# Substitutions in a minibinder against an RHS repeat protein

The target was an RHS repeat domain-containing protein from Desulfocucumis palustris, possibly a single domain of it.

Target sequence: DLNNNTITYGYEGDLLTGVTDTAGRTTAITYNQENKISNIKDQRENPTSYTYDSEGNLETVTDPMGYITRYGYDANHNLVEVTSPAGTKYRLSYDAEGHLTGAADGLNNTTEFTWNFQDGLSELTDP

Starting binder sequence: SEEIKEAIKELAKALKELNEEMQEIQKEIENAPSEAERQFFEQLYQIAKAKSPVLLVIIFFLKKQ

Predicted structure:
Amino acid sequence: DLNNNTITYGYEGDLLTGVTDTAGRTTAITYNQENKISNIKDQRENPTSYTYDSEGNLETVTDPMGYITRYGYDANHNLVEVTSPAGTKYRLSYDAEGHLTGAADGLNNTTEFTWNFQDGLSELTDP
Amino acid sequence: SEEIKEAIKELAKALKELNEEMQEIQKEIENAPSEAERQFFEQLYQIAKAKSPVLLVIIFFLKKQ
Repeated sequence: DLNNNTITYGYEGDLLTGVTDTAGRTTAITYNQENKISNIKDQRENPTSYTYDSEGNLETVTDPMGYITRYGYDANHNLVEVTSPAGTKYRLSYDAEGHLTGAADGLNNTTEFTWNFQDGLSELTDP
Repeated sequence: SEEIKEAIKELAKALKELNEEMQEIQKEIENAPSEAERQFFEQLYQIAKAKSPVLLVIIFFLKKQ
């Protein structure tokens, strides 16, 4: 009754593992052995899964339908490659300040991004 | 085509919602009442941050259609 009208939180040690809304619906969080989030199951039991590379960077996201997006990084930990669930690879490029300046897909198409000082995307330029 | 224009609108909406989510997560990190909640929100922030370039790239390539 009264407990059903409050948001409650579940823990395992120092890790948040659940949030239950006032209707009793729970979001569940699961962690891997490095204490990084490996799965979040929403209140309708739809899971999203996450994996990480050996350096701790996010490597894959698997949506509830099983579609996988893959992420690749350079030696400086910049995201430089994304593989869509359909297998399309996008290569990302950055300027010296770390701003995204361009992308290329595997179909010989490229797109360039113009970045302003205030971190806003200001222009899309086709090759 | 009209299907591509609708897909772009949906992706732009998703990107806007993702950016708003990132801002809310940052506030949750700053105001977290415990280390457990702070670490959870920090990890959510990193996950959302990785997703943002993906949506932007997809939107731009769809616009080239």

All structures and binding effects reported here were predicted; none were measured.

1. The mutant carrying A36M and K51F ranked far lower than the starting design, which remained the incumbent. Binder Ala36 had rested against target Tyr11 and Leu15, while binder Lys51 had only grazed target Tyr71, both from helix 2. The mutant could not be placed reliably on the target, so its contacts offered no explanation, and neither substitution could be blamed alone.

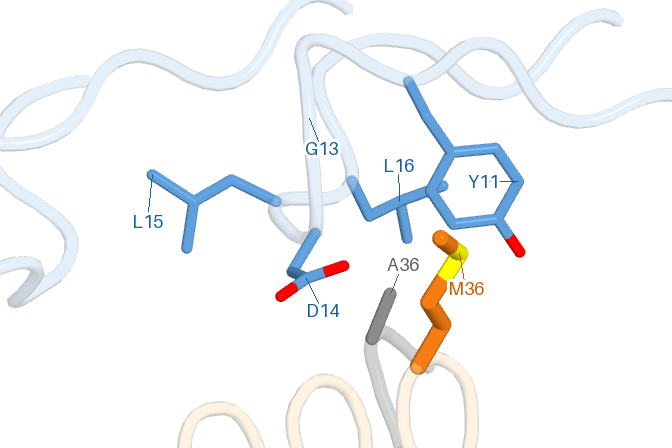
The A36M substitution, with the old side chain in gray, the new one in orange, and target Tyr11, Gly13, Asp14, Leu15 and Leu16 in blue. In every panel, a dashed line is a polar contact in that particular model; the text goes by what most predictions agree on, which may be fewer bonds.

2. Q23K scored about level with the incumbent and was not kept. Neither glutamine nor lysine at this helix 1 position made a persistent contact with the target, which probably explained why the added charge mattered little. A new contact elsewhere, between binder Phe60 and target Thr110, brought no evident benefit.

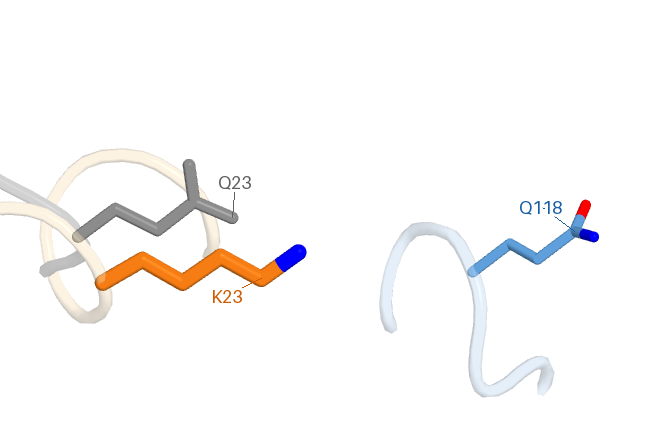
The Q23K substitution, shown with target Gln118.

3. A50P was predicted to stabilize the complex greatly, and this mutant became the incumbent. Like alanine, the proline in helix 2 lay against target Tyr71. Binder Ile47 gained a contact with target Ile37, while binder Leu56 lost one with target Phe113. These shifts hardly accounted for so large a gain. Proline often bends a helix and packs well on aromatic rings, so it may have improved the fit in either way.

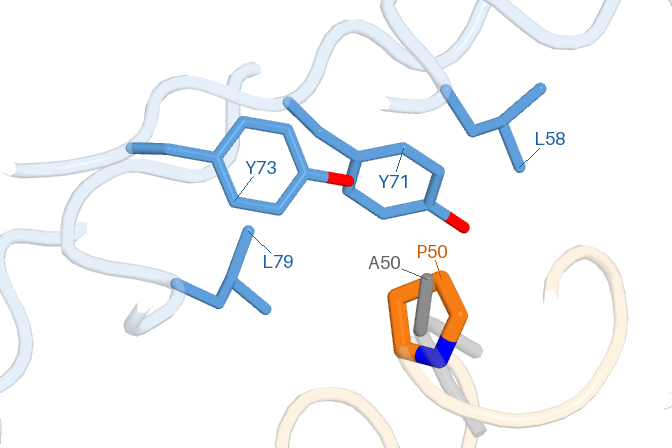
The A50P substitution, with target Leu58, Tyr71, Tyr73 and Leu79.

4. With L56I and F61L together, the mutant ranked higher than the incumbent, and both substitutions were carried forward. Binder Leu56 had touched target Leu100; Ile56 also reached target Phe113 and Trp115. Further along helix 2, Leu61 kept the phenylalanine's contacts with target Tyr90 and Asn109 but exchanged Ala103, Ala104 and Asp105 for Thr110 and Thr111. Fuller coverage of the hydrophobic patch around target Phe113 was a plausible cause, although neither substitution was tested alone.

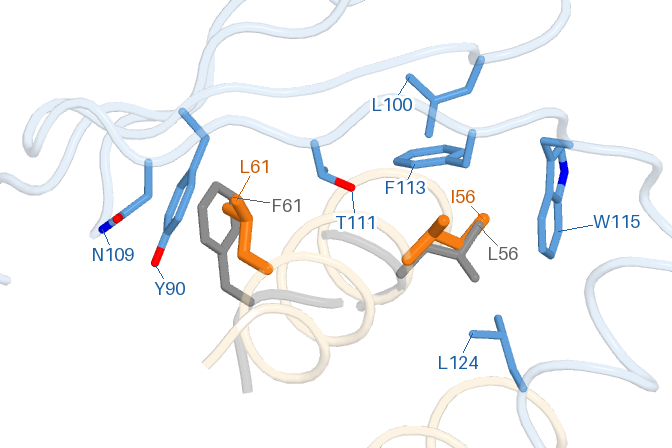
The L56I and F61L substitutions, with target Tyr90, Leu100, Asn109, Thr111, Phe113, Trp115 and Leu124.

5. The helix 1 pair A12R and L15V was expected to reduce affinity and was discarded. Binder Ala12 had contacted target Leu124, whereas arginine lay against target Leu121 and Thr125. Shortening binder Leu15 to valine preserved contact with target Leu121 but gave up Trp115. Helix 2 contacts also shifted, with binder Ile56 gaining target Leu124 and binder Ile59 losing it. Poorer hydrophobic packing may have been responsible, through either substitution or both.

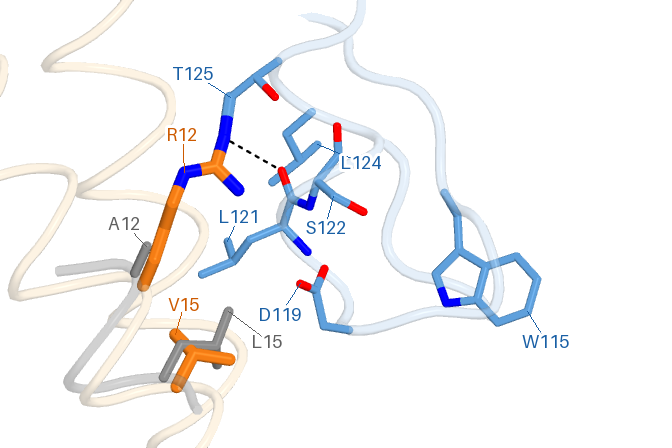
The A12R and L15V substitutions, with target residues including Trp115, Leu121, Leu124 and Thr125.

6. E37R combined with I59M scored below the incumbent, which was retained. Binder Glu37 had formed a hydrogen bond to target Tyr11; arginine bonded to target Tyr9 instead and lay against both rings. Toward the other end of helix 2, Met59 failed to maintain the isoleucine's contact with target Leu124. Binder Ile47, Val57 and Leu61 also lost target Leu58, Leu92 and Asn109, respectively. The effects of the two substitutions could not be separated.

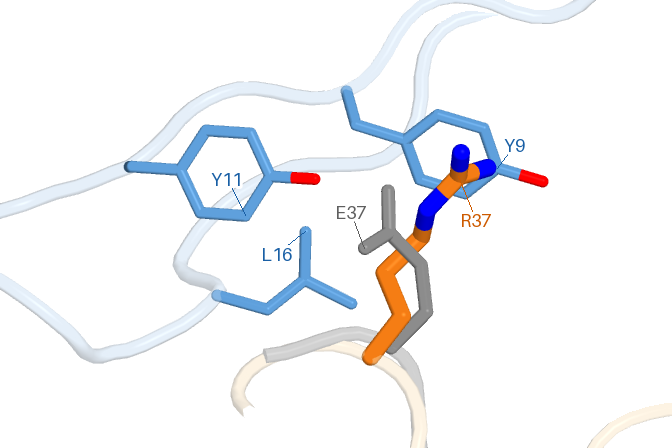
The E37R substitution, with target Tyr9, Tyr11 and Leu16.

7. F60E left predicted affinity essentially unchanged and was not adopted. Binder Phe60, in helix 2, had packed against target Phe113 and Leu124. Glutamate contacted target Phe113 and Trp115 and formed a hydrogen bond to the latter, while binder Leu61 lost target Thr110. The new polar interaction may have offset the loss of the aromatic ring.

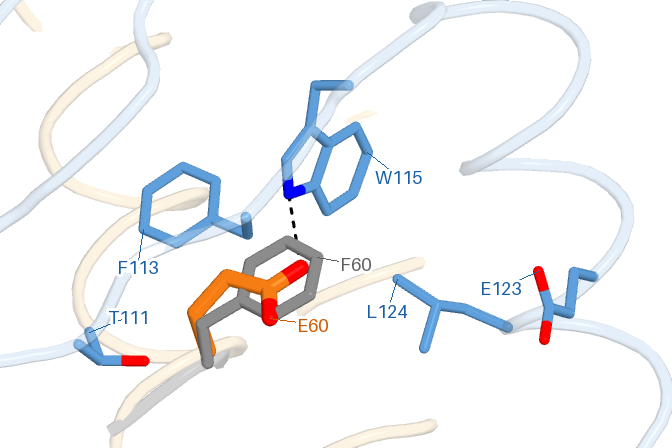
The F60E substitution, with target Thr111, Phe113, Trp115, Glu123 and Leu124.

8. The mutant bearing L15I and A36M ranked far worse and was set aside. Binder Ile15 kept target Trp115 but lost Leu121. Binder Met36 lay against target Asp14, whereas alanine had touched Tyr11, and the hydrogen bond from binder Glu37 to that tyrosine disappeared. Both mutants containing A36M had thus fared very poorly, suggesting little room for a long side chain there, though each carried a second substitution.

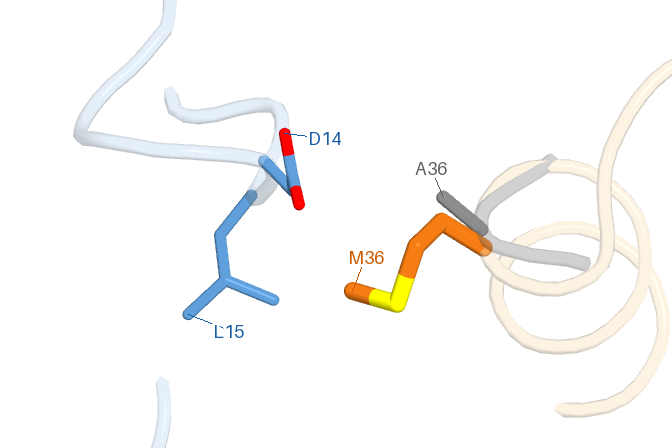
The A36M substitution, with the old binder superimposed on the new pose, beside target Asp14 and Leu15.

9. V54T scored above the incumbent and replaced it. Both valine and threonine at this helix 2 position contacted target Val82, and no other contact changed, so the contacts did not explain the gain. Threonine preserved the branched shape of valine while replacing a methyl group with a hydroxyl, which might have suited a partly solvated site.

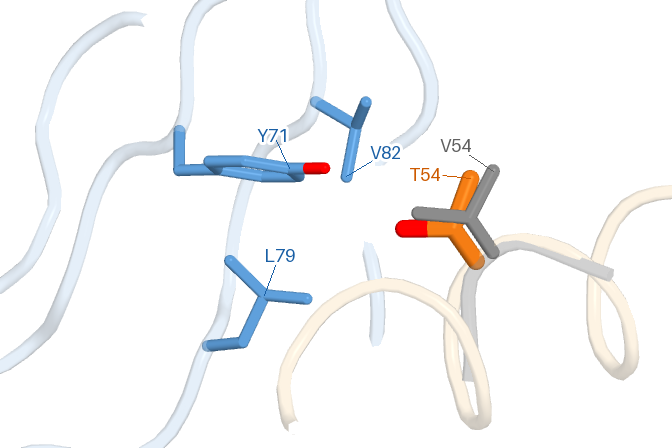
The V54T substitution, with target Tyr71, Leu79 and Val82.

10. Q43E was predicted to destabilize the complex and was rejected. From helix 2, binder Gln43 had formed hydrogen bonds to the backbone of target Asn35 and Ile37. Glutamate still lay against target Lys36 and Ile37 and gained a salt bridge to the lysine, but the backbone bonds were lost, as were contacts elsewhere, including binder Ile47 with target Leu58. Unlike an amide, a carboxylate cannot donate a hydrogen bond, and the charge pair apparently did not compensate.

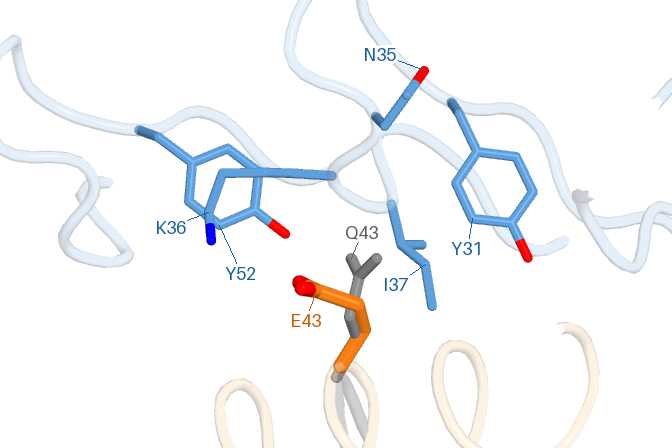
The Q43E substitution, with target Tyr31, Asn35, Lys36, Ile37 and Tyr52.

11. N19L ranked about the same as the incumbent, which stayed in place. Binder Asn19, in helix 1, had touched target Phe117, and leucine touched target Leu121 instead. Binder Pro50 gained target Leu79, while binder Ala12 lost target Leu124. These exchanges seemed to balance, leaving no advantage for the more hydrophobic side chain.

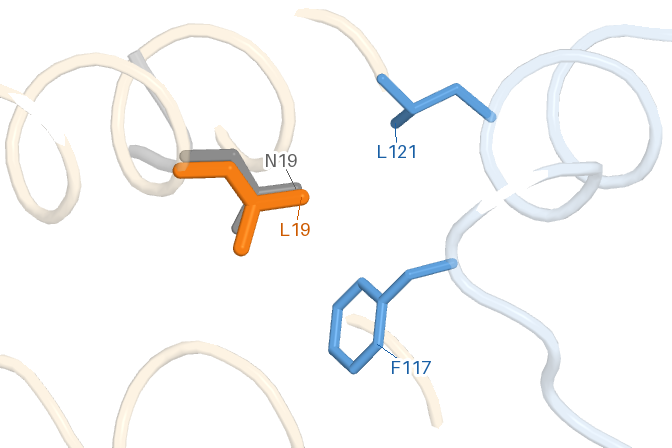
The N19L substitution, with target Phe117 and Leu121.

12. L61Y ranked lower and was not carried forward. In the incumbent, binder Leu61 had nestled among target Tyr90, Ala103, Ala104, Asn109, Thr110 and Thr111, all in strands. Tyrosine made only glancing contact with target Tyr90 and Asp105, and gains elsewhere, such as binder Val57 against Tyr90, did not make up the difference. Because phenylalanine had occupied this site earlier, the added hydroxyl may have been harder to accommodate than the ring itself.

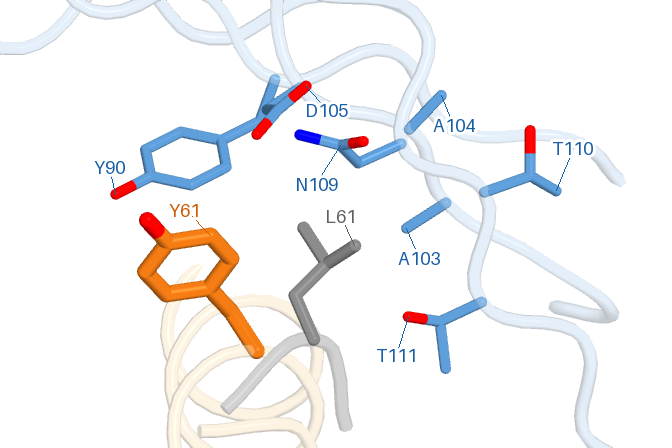
The L61Y substitution, with target Tyr90, Ala103, Ala104, Asp105, Asn109, Thr110 and Thr111.

13. For I59L, a large reduction in affinity was expected, and the incumbent stood. Binder Ile59 had rested on target Leu124, but leucine found no lasting partner. Binder Ala12 also lost that target residue, and binder Val57 and Phe60 lost target Leu100 and Trp115, respectively, although new contacts formed with target Leu79 and Tyr90. Methionine had likewise failed to hold Leu124, suggesting that the β-branched shape of isoleucine mattered beyond its hydrophobicity.

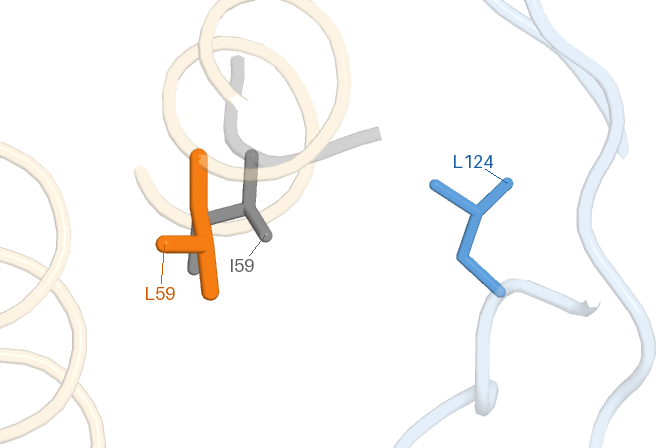
The I59L substitution, shown with target Leu124.

14. F40Y scored on a par with the incumbent and was not retained. Either ring at this helix 2 position covered target Leu16, Ile29 and Ile37. Elsewhere, binder Phe60 gained target Glu123, while binder Ala12 and Glu37 lost packing against target Leu124 and Tyr11, respectively. The ring appeared to supply what this aliphatic patch needed, with the hydroxyl simply tolerated.

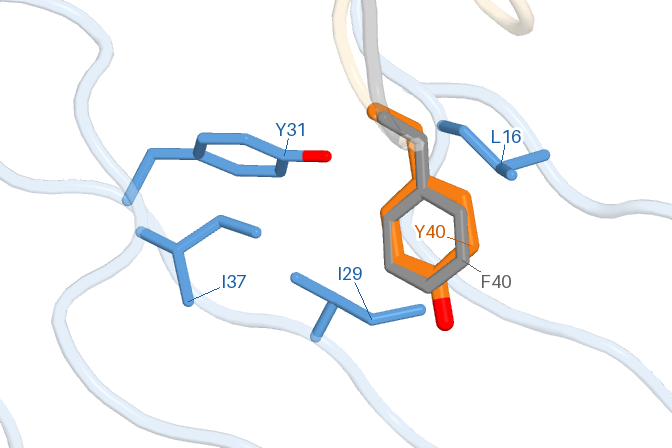
The F40Y substitution, with target Leu16, Ile29, Tyr31 and Ile37.

15. P50E ranked far below the incumbent and was discarded. Binder Pro50 had sat against target Tyr71, but no dependable binding arrangement emerged for the mutant, so the cause could only be inferred. Alanine and proline, both compact and nonpolar, had been accommodated here. Glutamate would have brought a longer, charged side chain to the aromatic surface and removed any backbone shaping by proline.

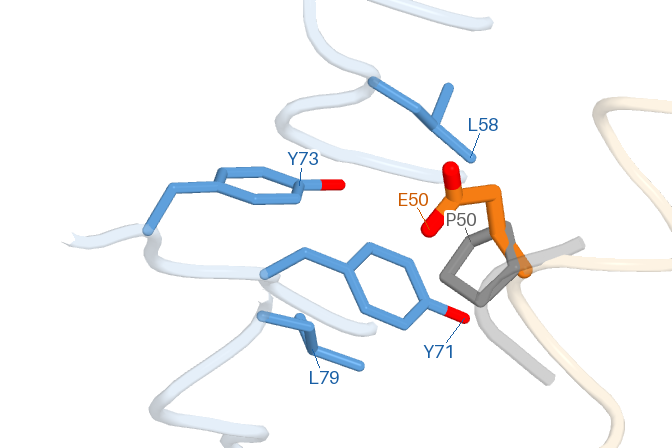
The P50E substitution, with target Leu58, Tyr71, Tyr73 and Leu79.

16. K16R was predicted to have no appreciable effect on the stability of the complex, and lysine was kept. Binder Lys16, in helix 1, had only brushed target Leu121, and arginine made similarly faint contact with target Leu121 and Thr125. The result was consistent with a charge-preserving exchange at the rim of the interface.

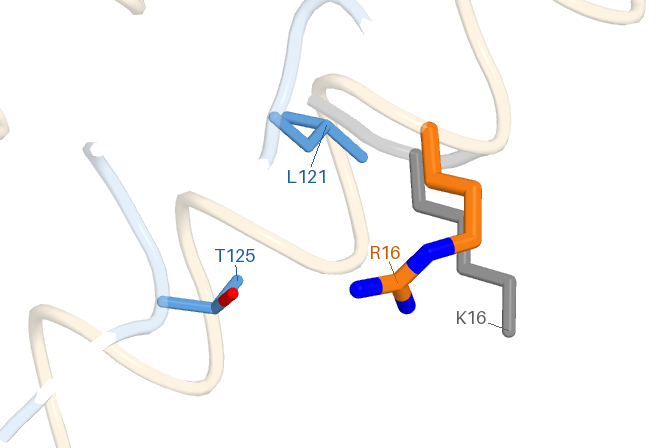
The K16R substitution, with target Leu121 and Thr125.

17. N19K scored far below the incumbent and was rejected. Lysine gave up the asparagine's contact with target Phe117 and made no stable replacement. Binder Ala12, Leu15 and Phe60 also lost target Leu124, Leu121 and Trp115, respectively. Since leucine had been tolerated at position 19, the likelier problem was a long, charged side chain disturbing the neighboring hydrophobic cluster, rather than the loss of asparagine itself.

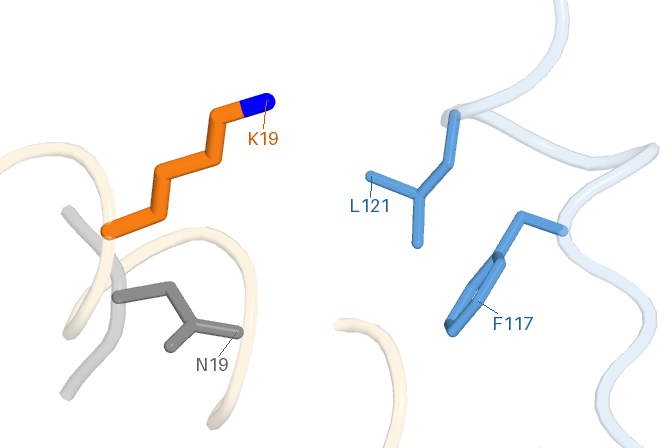
The N19K substitution, with target Phe117 and Leu121.

The best design overall was mutant 9, which carried A50P, V54T, L56I and F61L. It ranked far higher than the starting design, and its interface was predicted with confidence.

Final binder sequence: SEEIKEAIKELAKALKELNEEMQEIQKEIENAPSEAERQFFEQLYQIAKPKSPTLIVIIFLLKKQ

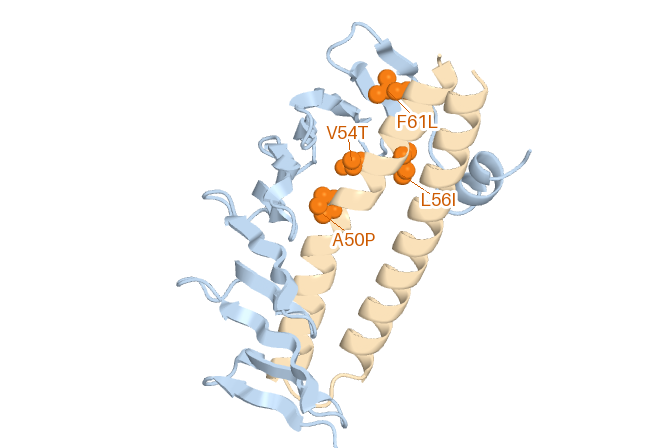
The whole final complex, with the target in pale blue, the binder in pale orange, and the side chains introduced by A50P, V54T, L56I and F61L as orange spheres.

The predictions favored a binder whose helix 2 laid mostly nonpolar side chains across the target's strands and loops. At one end, they favored an aromatic ring at binder position 40 over target Leu16, Ile29 and Ile37, and glutamine at 43 for hydrogen bonds to the target backbone, with binder Ala36 and Glu37 retained against target Tyr11. In the middle, where binder Ile47, Pro53, Val57 and Ile58 made contacts but were never varied, they preferred proline at 50 on target Tyr71 and threonine at 54 on target Val82. At the other end, they favored isoleucine at 59 against target Leu124 and, as a pair, isoleucine at 56 by target Phe113 and Trp115 and leucine at 61 by target Tyr90. Binder position 60 accepted phenylalanine or glutamate. Helix 1 supported this end through Ala12, Leu15 and an uncharged residue at 19.

The predictions disfavored glutamate at binder positions 43 and 50, lysine at 19, leucine at 59 and tyrosine at 61. Methionine at 36 or 59, arginine at 12 or 37, and β-branched residues at 15 also appeared in lower-ranking mutants, but the evidence against them came only from paired substitutions.